Researcher: A tryptophan, flanked by acidic and aliphatic side chains, marks the largely helical site on our target, a bacterial RelE/ParE family toxin from a type II toxin-antitoxin system.

The target sequence is: MRNCWHLLKTTCGPAALAPYVRSSANSSVPAKYRVEITQSAEGDVDEIWNHIGADSIENATRFVMQLEQKIRTLEGMPHRCPAIPENKLLGTLYRHLILGDYRVIFRIAASSVFVLRIVHGNRLLDTSFFGEGV

The starting nanobody is: QVKLQQSGGGLVQPGGSLRLSCAASESLDNFNFSGWYRQAPGNQRELVATINNDGHIKYADSVKGRFTISRDNAKNTVYLQMNNLEPGDTAVYYCNLLQRVPVLMLDLYWGQGTQVTVSS

Folding the sequences together gives this model.
């Protein structure tokens, strides 16, 4: 505990020595996150990849490369991504990234990001959707 | 390492036929797509035909109705049957195999190339 009395002659008044209260929360925000891709999200990629690739292998290749690049950005500041509007219905704290017509749905836990699903923007989301993805 | 061995090219007169083969060192079931591409001198490599594991096929407009892609999974071989060949079909033909791999990666393998020349 730092004694404010030592500083009073120049900087700190007598009432300014409030007990030094520190919140430990200031050290809890990681600079870099470990990004994990769930098996359900990998399955979603396989479905999208095969769907796009049936028409254009070039576009399917571009999709996977762009997706990898976007997901890698979640290593830094993943809370910048907006919460999904479905959270109230689902009772969750999920966030998403947008890539073209697709949503990358993820959650943050401690110093990790878990990519849960990758879905077309028109897909309806309910609790069975995420439970089935295990 | 996956290896692709191509065969079946050569010189043919206009209106003739050739069958290209591409034998893989592994099961074709390991790959999501199989394809044929071609490159004429001074041009970019262009798609000719693709086939996926479900049997869905796509052709370039320039070869539609003349070329047929197929697979023989027992022989791990992809074929391109080319009928009614035209001088504009003259190119080096390449087969490829393409697989999506966790985590968000692609494995792409090319054959060595096969010259097809259509001239009288």
């Amino acid at each position: 505990m730092r004694n404010c009395w030592h500083l009073l002659k120049t900087t700190c008044g007598p009432a300014a020595l409030a007990p030094y209260v520190r919140s430990s929360a200031n050290s809890s925000v990681p600079a870099k996150y470990r990004v994990e891709i769930t098996q359900s999200a990998e399955g979603d990629v396989d479905e999208i990849w095969n769907h796009i690739g049936a028409d254009s292998i070039e576009n399917a290749t571009r999709f996977v490369m762009q997706l990898e690049q976007k997901i890698r950005t979640l290593e830094g500041m993943p809370h910048r991504c907006p919460a999904i509007p479905e959270n109230k219905l689902l009772g969750t704290l999920y966030r998403h990234l947008i890539l073209g017509d697709y949503r990358v749905i993820f959650r943050i836990a401690a110093s990790s990001v878990f990519v849960l699903r990758i879905v077309h923007g028109n897909r309806l989301l309910d609790t069975s959707f995420f439970g089935e993805g295990v | 390492q996956v290896k692709l061995q191509q065969s079946g090219g050569g010189l043919v007169q206009p209106g003739g036929s050739l069958r290209l083969s591409c034998a893989a060192s592994e099961s074709l079931d390991n790959f999501n797509f199989s394809g044929w591409y071609r490159q004429a001198p001074g041009n970019q490599r262009e798609l000719v035909a693709t086939i996926n594991n479900d049997g869905h096929i796509k052709y370039a407009d320039s070869v539609k109705g003349r070329f047929t892609i197929s697979r023989d999974n027992a022989k791990n071989t992809v074929y391109l049957q080319m009928n009614n060949l035209e001088p504009g079909d003259t190119a080096v033909y390449y087969c490829n195999l393409l697989q999506r791999v966790p985590v968000l990666m692609l494995d792409l393998y090319w054959g060595q190339g096969t010259q097809v020349t259509v001239s009288s």

Modeller: That tryptophan is target W49, numbering sequentially along each chain, with no antibody scheme. The nanobody surrounds it with N32 and F33 from CDR1 and L98, R100 and L106 from CDR3. All structures and binding outcomes here are computed, not measured. Each variant is compared with the parent, the best design so far.

Researcher: What does L104F do in the nanobody's CDR3?

Modeller: It is predicted to diminish binding. The leucine nestles among target V45, L67, E68 and I71. A rigid ring may fit that mostly nonpolar patch less well, but the variant cannot be placed reliably, so its contacts are unknown.

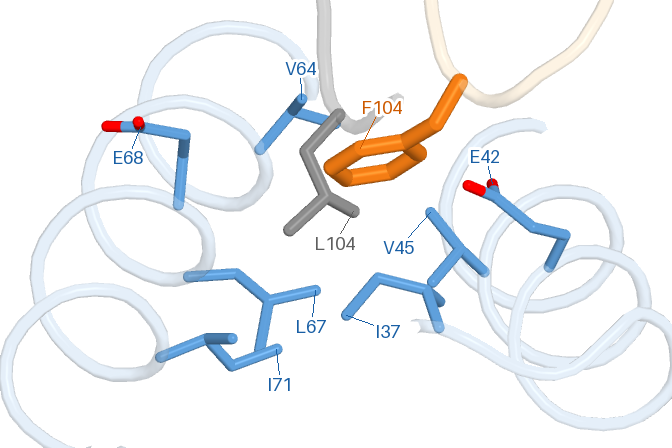
L104F is laid onto the parent's pose near target V45, L67, E68 and I71, with the old side chain gray, the new one orange and target residues blue. Dashes in these pictures mark polar contacts in a single prediction; the text follows the consensus of the predictions, so the two can differ.

Researcher: And V103K+L104K?

Modeller: That variant is predicted to bind worse. In the parent, V103 rests against target I37, extending the nonpolar contact made by L104. The new pose is uncertain, but burying charged lysines there would probably be costly.

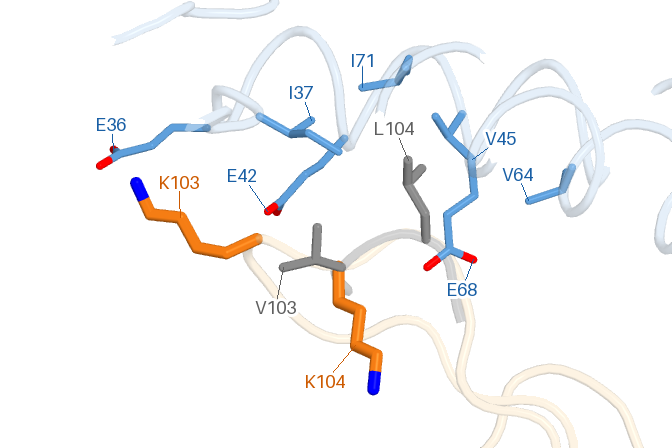
V103K+L104K is shown with target I37, V45, E68 and I71.

Researcher: What about F33L+R100N, spanning CDR1 and CDR3?

Modeller: It is inferior by the score. Binder F33 covers target W49, G53 and I57, while R100 forms salt bridges with target E42 and D46 and lies along W49. Asparagine lacks arginine's charge and reach, but with two mutations and no dependable pose, neither can be singled out.

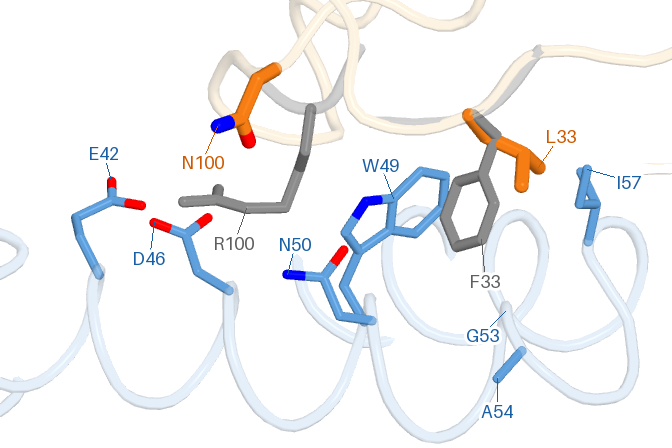
F33L+R100N is overlaid on the parent's pose beside target E42, D46, W49 and I57.

Researcher: And F33L alone?

Modeller: It is predicted to destabilize the complex, so this mutation is unfavorable by itself. Its pose is unresolved too, though leucine plausibly cannot match the ring's broad coverage of target W49, G53 and I57.

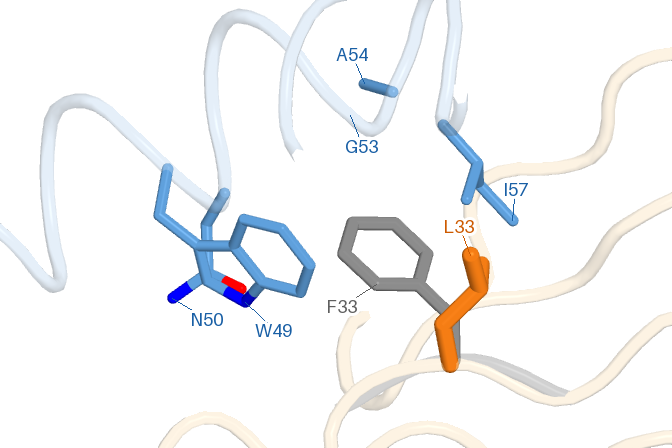
F33L is overlaid on the parent's pose near target W49, G53 and I57.

Researcher: How does F31N in CDR1 fare?

Modeller: It is predicted to boost binding greatly and becomes the parent. The phenylalanine has no consistent partner, whereas the asparagine hydrogen-bonds to target D46. A small amide probably suits this polar edge of the site. The pose also shifts and binder N32 leaves target W49, so the new bond may be only part of the reason.

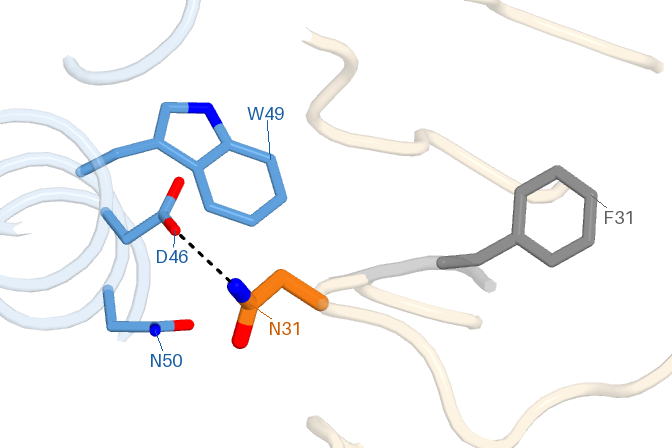
F31N is shown by target D46, W49 and N50, with the old binder laid onto the new pose.

Researcher: What comes of L98V+L106I in CDR3?

Modeller: The pair is superior by the score, and both mutations are carried forward. In the parent, L98 touches only target W49; valine also meets I57. Binder I106 keeps the leucine's contacts with target W49, T61 and V64, and binder F33 gains target A54. Beta-branched side chains may fit more snugly around the tryptophan, though their separate contributions are unknown.

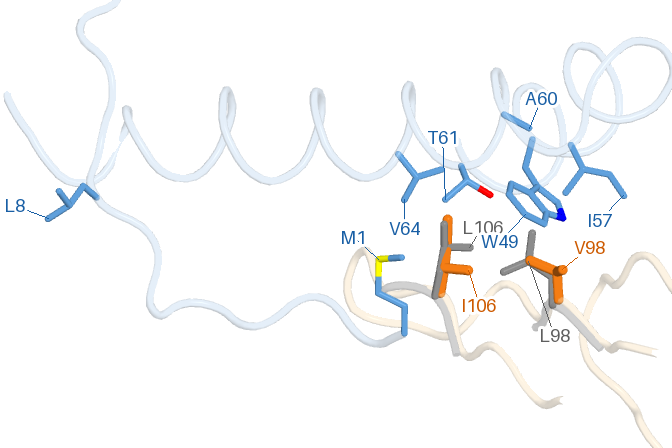
L98V+L106I appears with target W49, I57, T61 and V64.

Researcher: And N31F+L104I?

Modeller: That is predicted to bind far worse. By now binder N31 touches target D46 and W49 and hydrogen-bonds to N50, all of which phenylalanine gives up. Isoleucine at 104 trades target W5 and I71 for V45 and L67, and the pose moves. Undoing F31N is a likely cause, but L104I may contribute.

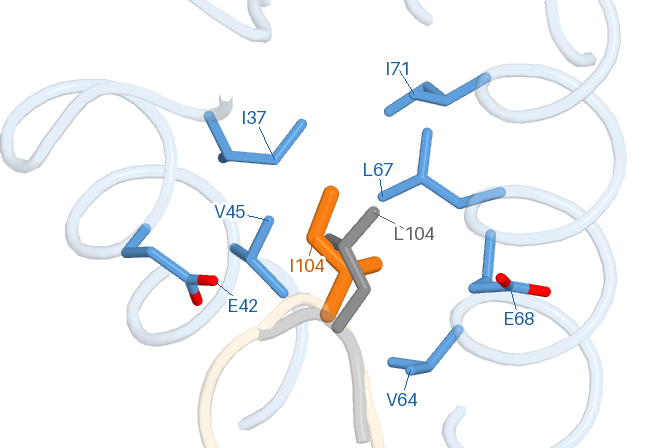
L104I is shown among target I37, V45, L67 and E68.

Researcher: What about R100K+P102G?

Modeller: It is predicted to destabilize the complex severely. Lysine keeps the salt bridge to target D46 but not to E42, and glycine loses the proline's contact with E42. The backbone hydrogen bond between binder L104 and that glutamate goes too. Lysine may span two acids less well than arginine, and glycine may loosen the loop.

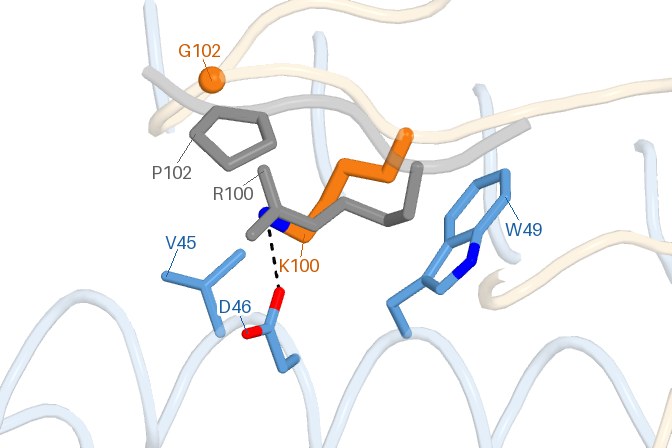
R100K+P102G is shown near target V45, D46 and W49, with the old binder laid onto the new pose.

Researcher: How does L104Y+D107N compare?

Modeller: It is far inferior by the score. In an altered pose, tyrosine gains target V64 and L67 but loses W5, I37 and the backbone bond to E42. Neutralizing binder D107 removes its salt bridge with target R2. A large, hydroxyl-bearing ring may suit the nonpolar patch poorly, although this variant does not isolate it.

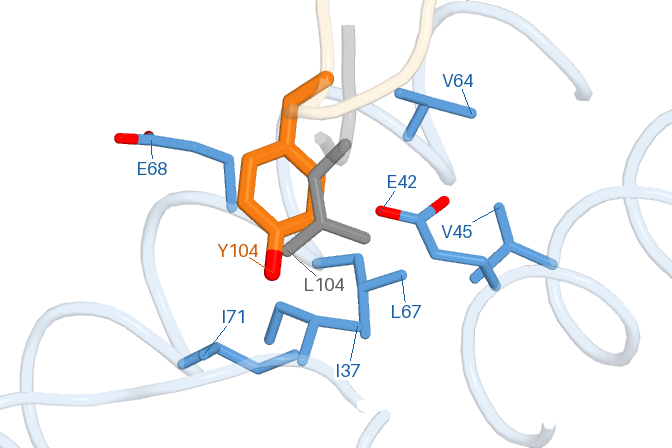
L104Y appears beside target V64, L67, E68 and I71.

Researcher: And D107E+L108E, at the end of CDR3?

Modeller: Predicted binding is essentially unchanged, and the parent stays. Binder D107 pairs with target R2 and L108 touches target M1, while neither glutamate finds a lasting partner. The bond from binder N31 to target N50 also disappears. This suggests that contacts with the target's first two residues contribute little.

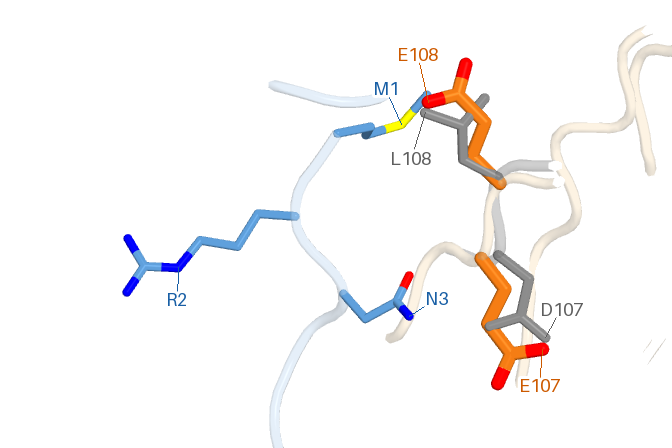
D107E+L108E is shown with target M1, R2 and N3.

Researcher: What does V101P do?

Modeller: It is predicted to diminish binding. Neither residue holds a contact with the target, but nearby binder L104 slips from target I71 toward V45. Proline may constrain the CDR3 backbone in a way that displaces its neighbors.

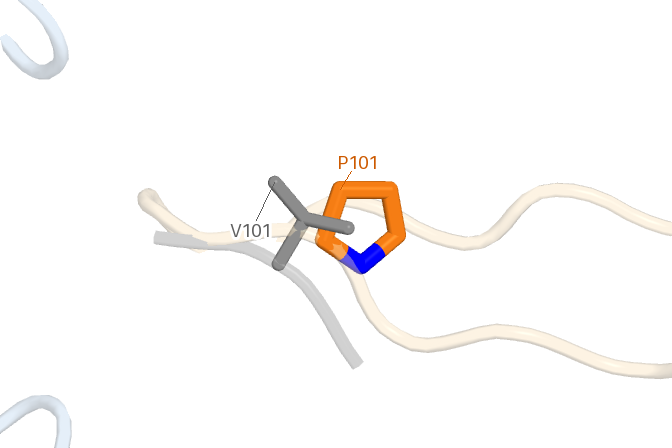
V101P is shown with no target residue close enough to draw.

Researcher: What about H56V+L108I, in CDR2 and CDR3?

Modeller: This variant is predicted to stabilize the complex and becomes the parent. Valine sits against target A54, as histidine did, while isoleucine leaves target M1 and only grazes T61. A small nonpolar residue may suit the alanine, but these contacts do not really explain the gain or show which mutation provides it.

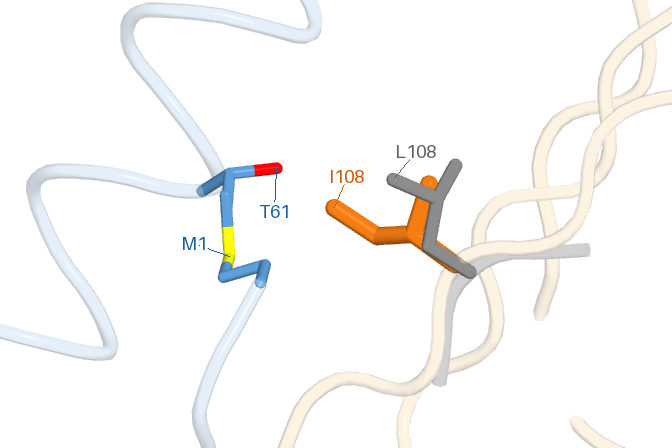
L108I appears with target M1 and T61.

Researcher: How does L104F fare on this parent?

Modeller: It is again predicted to bind worse. The ring keeps target W5, I37, E68 and I71 and adds V64 and L67, but the backbone hydrogen bond to E42 is lost. Binder N31 also swaps its bond to target N50 for a backbone bond with W49. The extra bulk seems to disturb the fit, despite touching more of the target.

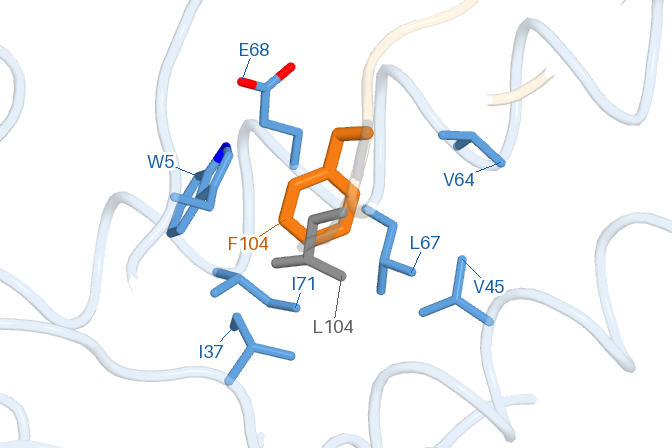
L104F is shown among target W5, I37, V64, L67, E68 and I71.

Researcher: And R100N+M105Y?

Modeller: It is predicted to diminish binding sharply. In the parent, R100 bridges target E42 and D46 and leans on V45 and W49, while M105 touches target N3. No trustworthy pose emerges for the variant. Removing the positive charge beside two acids is a plausible cause, though the tyrosine's share is unknown.

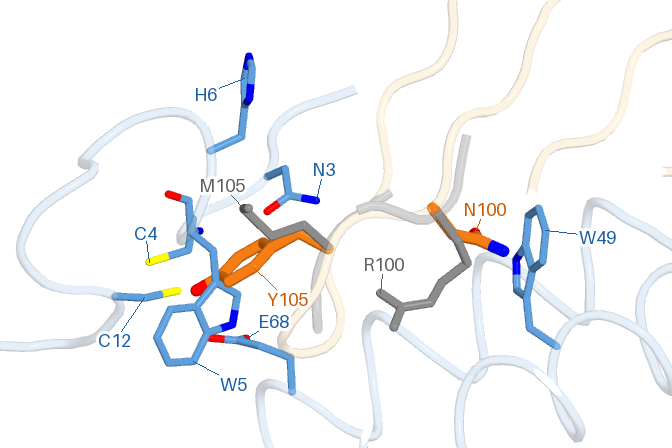
R100N+M105Y is laid onto the parent's pose near target N3, W5, W49 and E68.

Researcher: What happens with F33Y+P102R?

Modeller: The result is far inferior by the score. Tyrosine retains target W49, G53 and I57 but loses N50 and A54, and the new arginine lacks even the proline's faint contact with target E42. The nanobody repositions, and its R100 loses the salt bridge to that glutamate. Either the added hydroxyl or a reshaped CDR3 could be responsible.

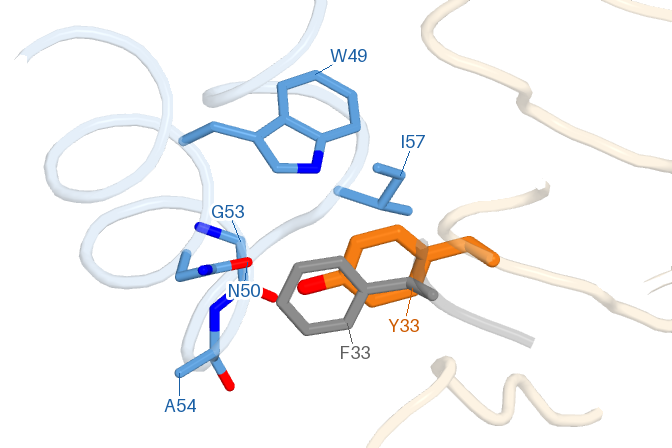
F33Y appears with target W49, N50, G53, A54 and I57.

Researcher: And P102G by itself?

Modeller: It is predicted to bind much worse. The proline merely brushes target E42, yet with glycine even CDR1 is affected: binder N31 loses target W49 and N50, and binder F33 loses A54. Proline probably matters by holding the loop's shape. This also means the R100K+P102G result cannot be pinned on lysine.

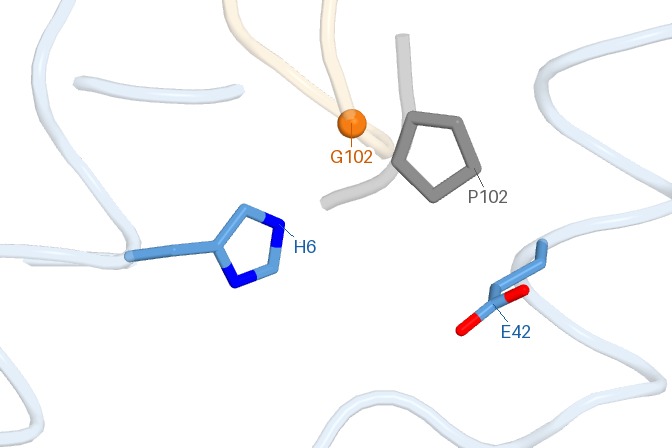
P102G is shown near target H6 and E42.

Researcher: What about P102H?

Modeller: It is predicted to destabilize the complex greatly. Histidine finds no stable partner, binder N31 loses its bond to target N50, and binder F33 loses target N50 and A54. With both tiny and bulky replacements faring badly, the proline's backbone constraint looks more important than its size.

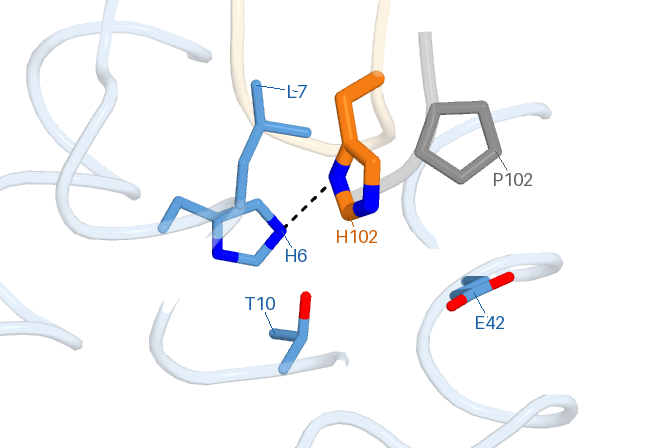
P102H is shown near target H6, L7, T10 and E42.

Researcher: And N32S in CDR1?

Modeller: It is about level by the score, so the parent is kept. Both side chains only skim target W49, and a new contact between binder V103 and target L7 brings no evident benefit.

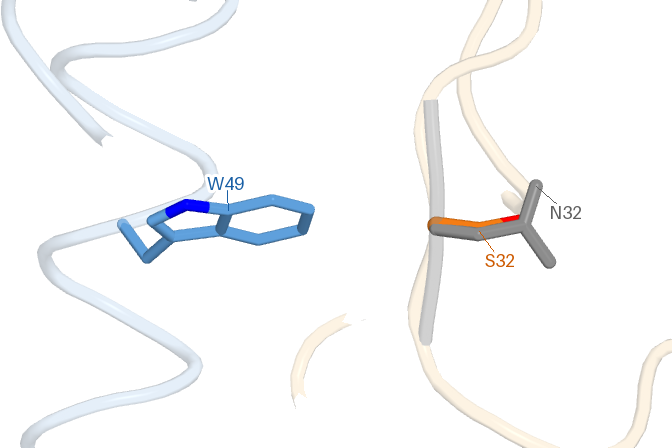
N32S appears beside target W49.

Researcher: Which design comes out best overall?

Modeller: The one carrying F31N+H56V+L98V+L106I+L108I. It is predicted to bind far better than the starting nanobody, with a confidently modelled interface.

Its sequence is: QVKLQQSGGGLVQPGGSLRLSCAASESLDNNNFSGWYRQAPGNQRELVATINNDGVIKYADSVKGRFTISRDNAKNTVYLQMNNLEPGDTAVYYCNLVQRVPVLMIDIYWGQGTQVTVSS

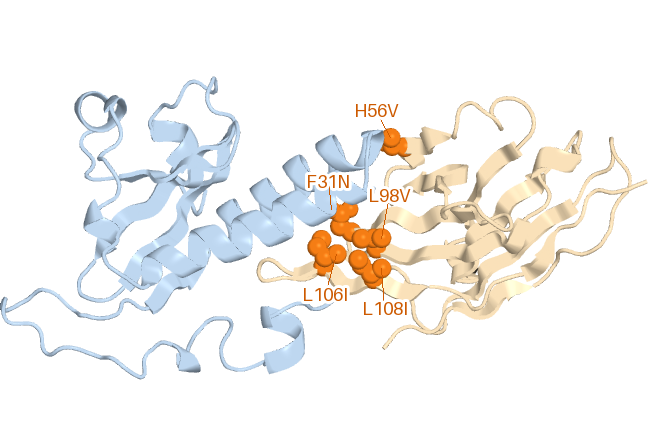
The whole final complex is shown with the target pale blue, the binder pale orange and the side chains that differ from the start as orange spheres.

Researcher: So what does this target want from a binder?

Modeller: The predictions favor a nonpolar collar around target W49, made of phenylalanine at binder position 33 with V98 and I106, which were favorable as a pair. Beside it, they favor a small polar asparagine at 31, near target D46 and N50, and an arginine at 100 that reaches both target E42 and D46. Leucine at 104 suits the patch formed by target W5, I37, E68 and I71, with binder V103 alongside. Proline at 102 is strongly preferred, probably for shaping CDR3.

At the periphery, binder K58 hydrogen-bonds to the backbone of target D55, and framework Y37 to target E58, though neither is varied here. Binder V56 and I108 are favored together, while positions 32, 107 and 108 tolerate some change.

The predictions argue against leucine at 33, phenylalanine at 31 or 104, proline at 101 and replacing P102. Less directly, since the evidence comes from paired mutations, they also discourage removing the charge at 100 and putting lysines at 103 and 104.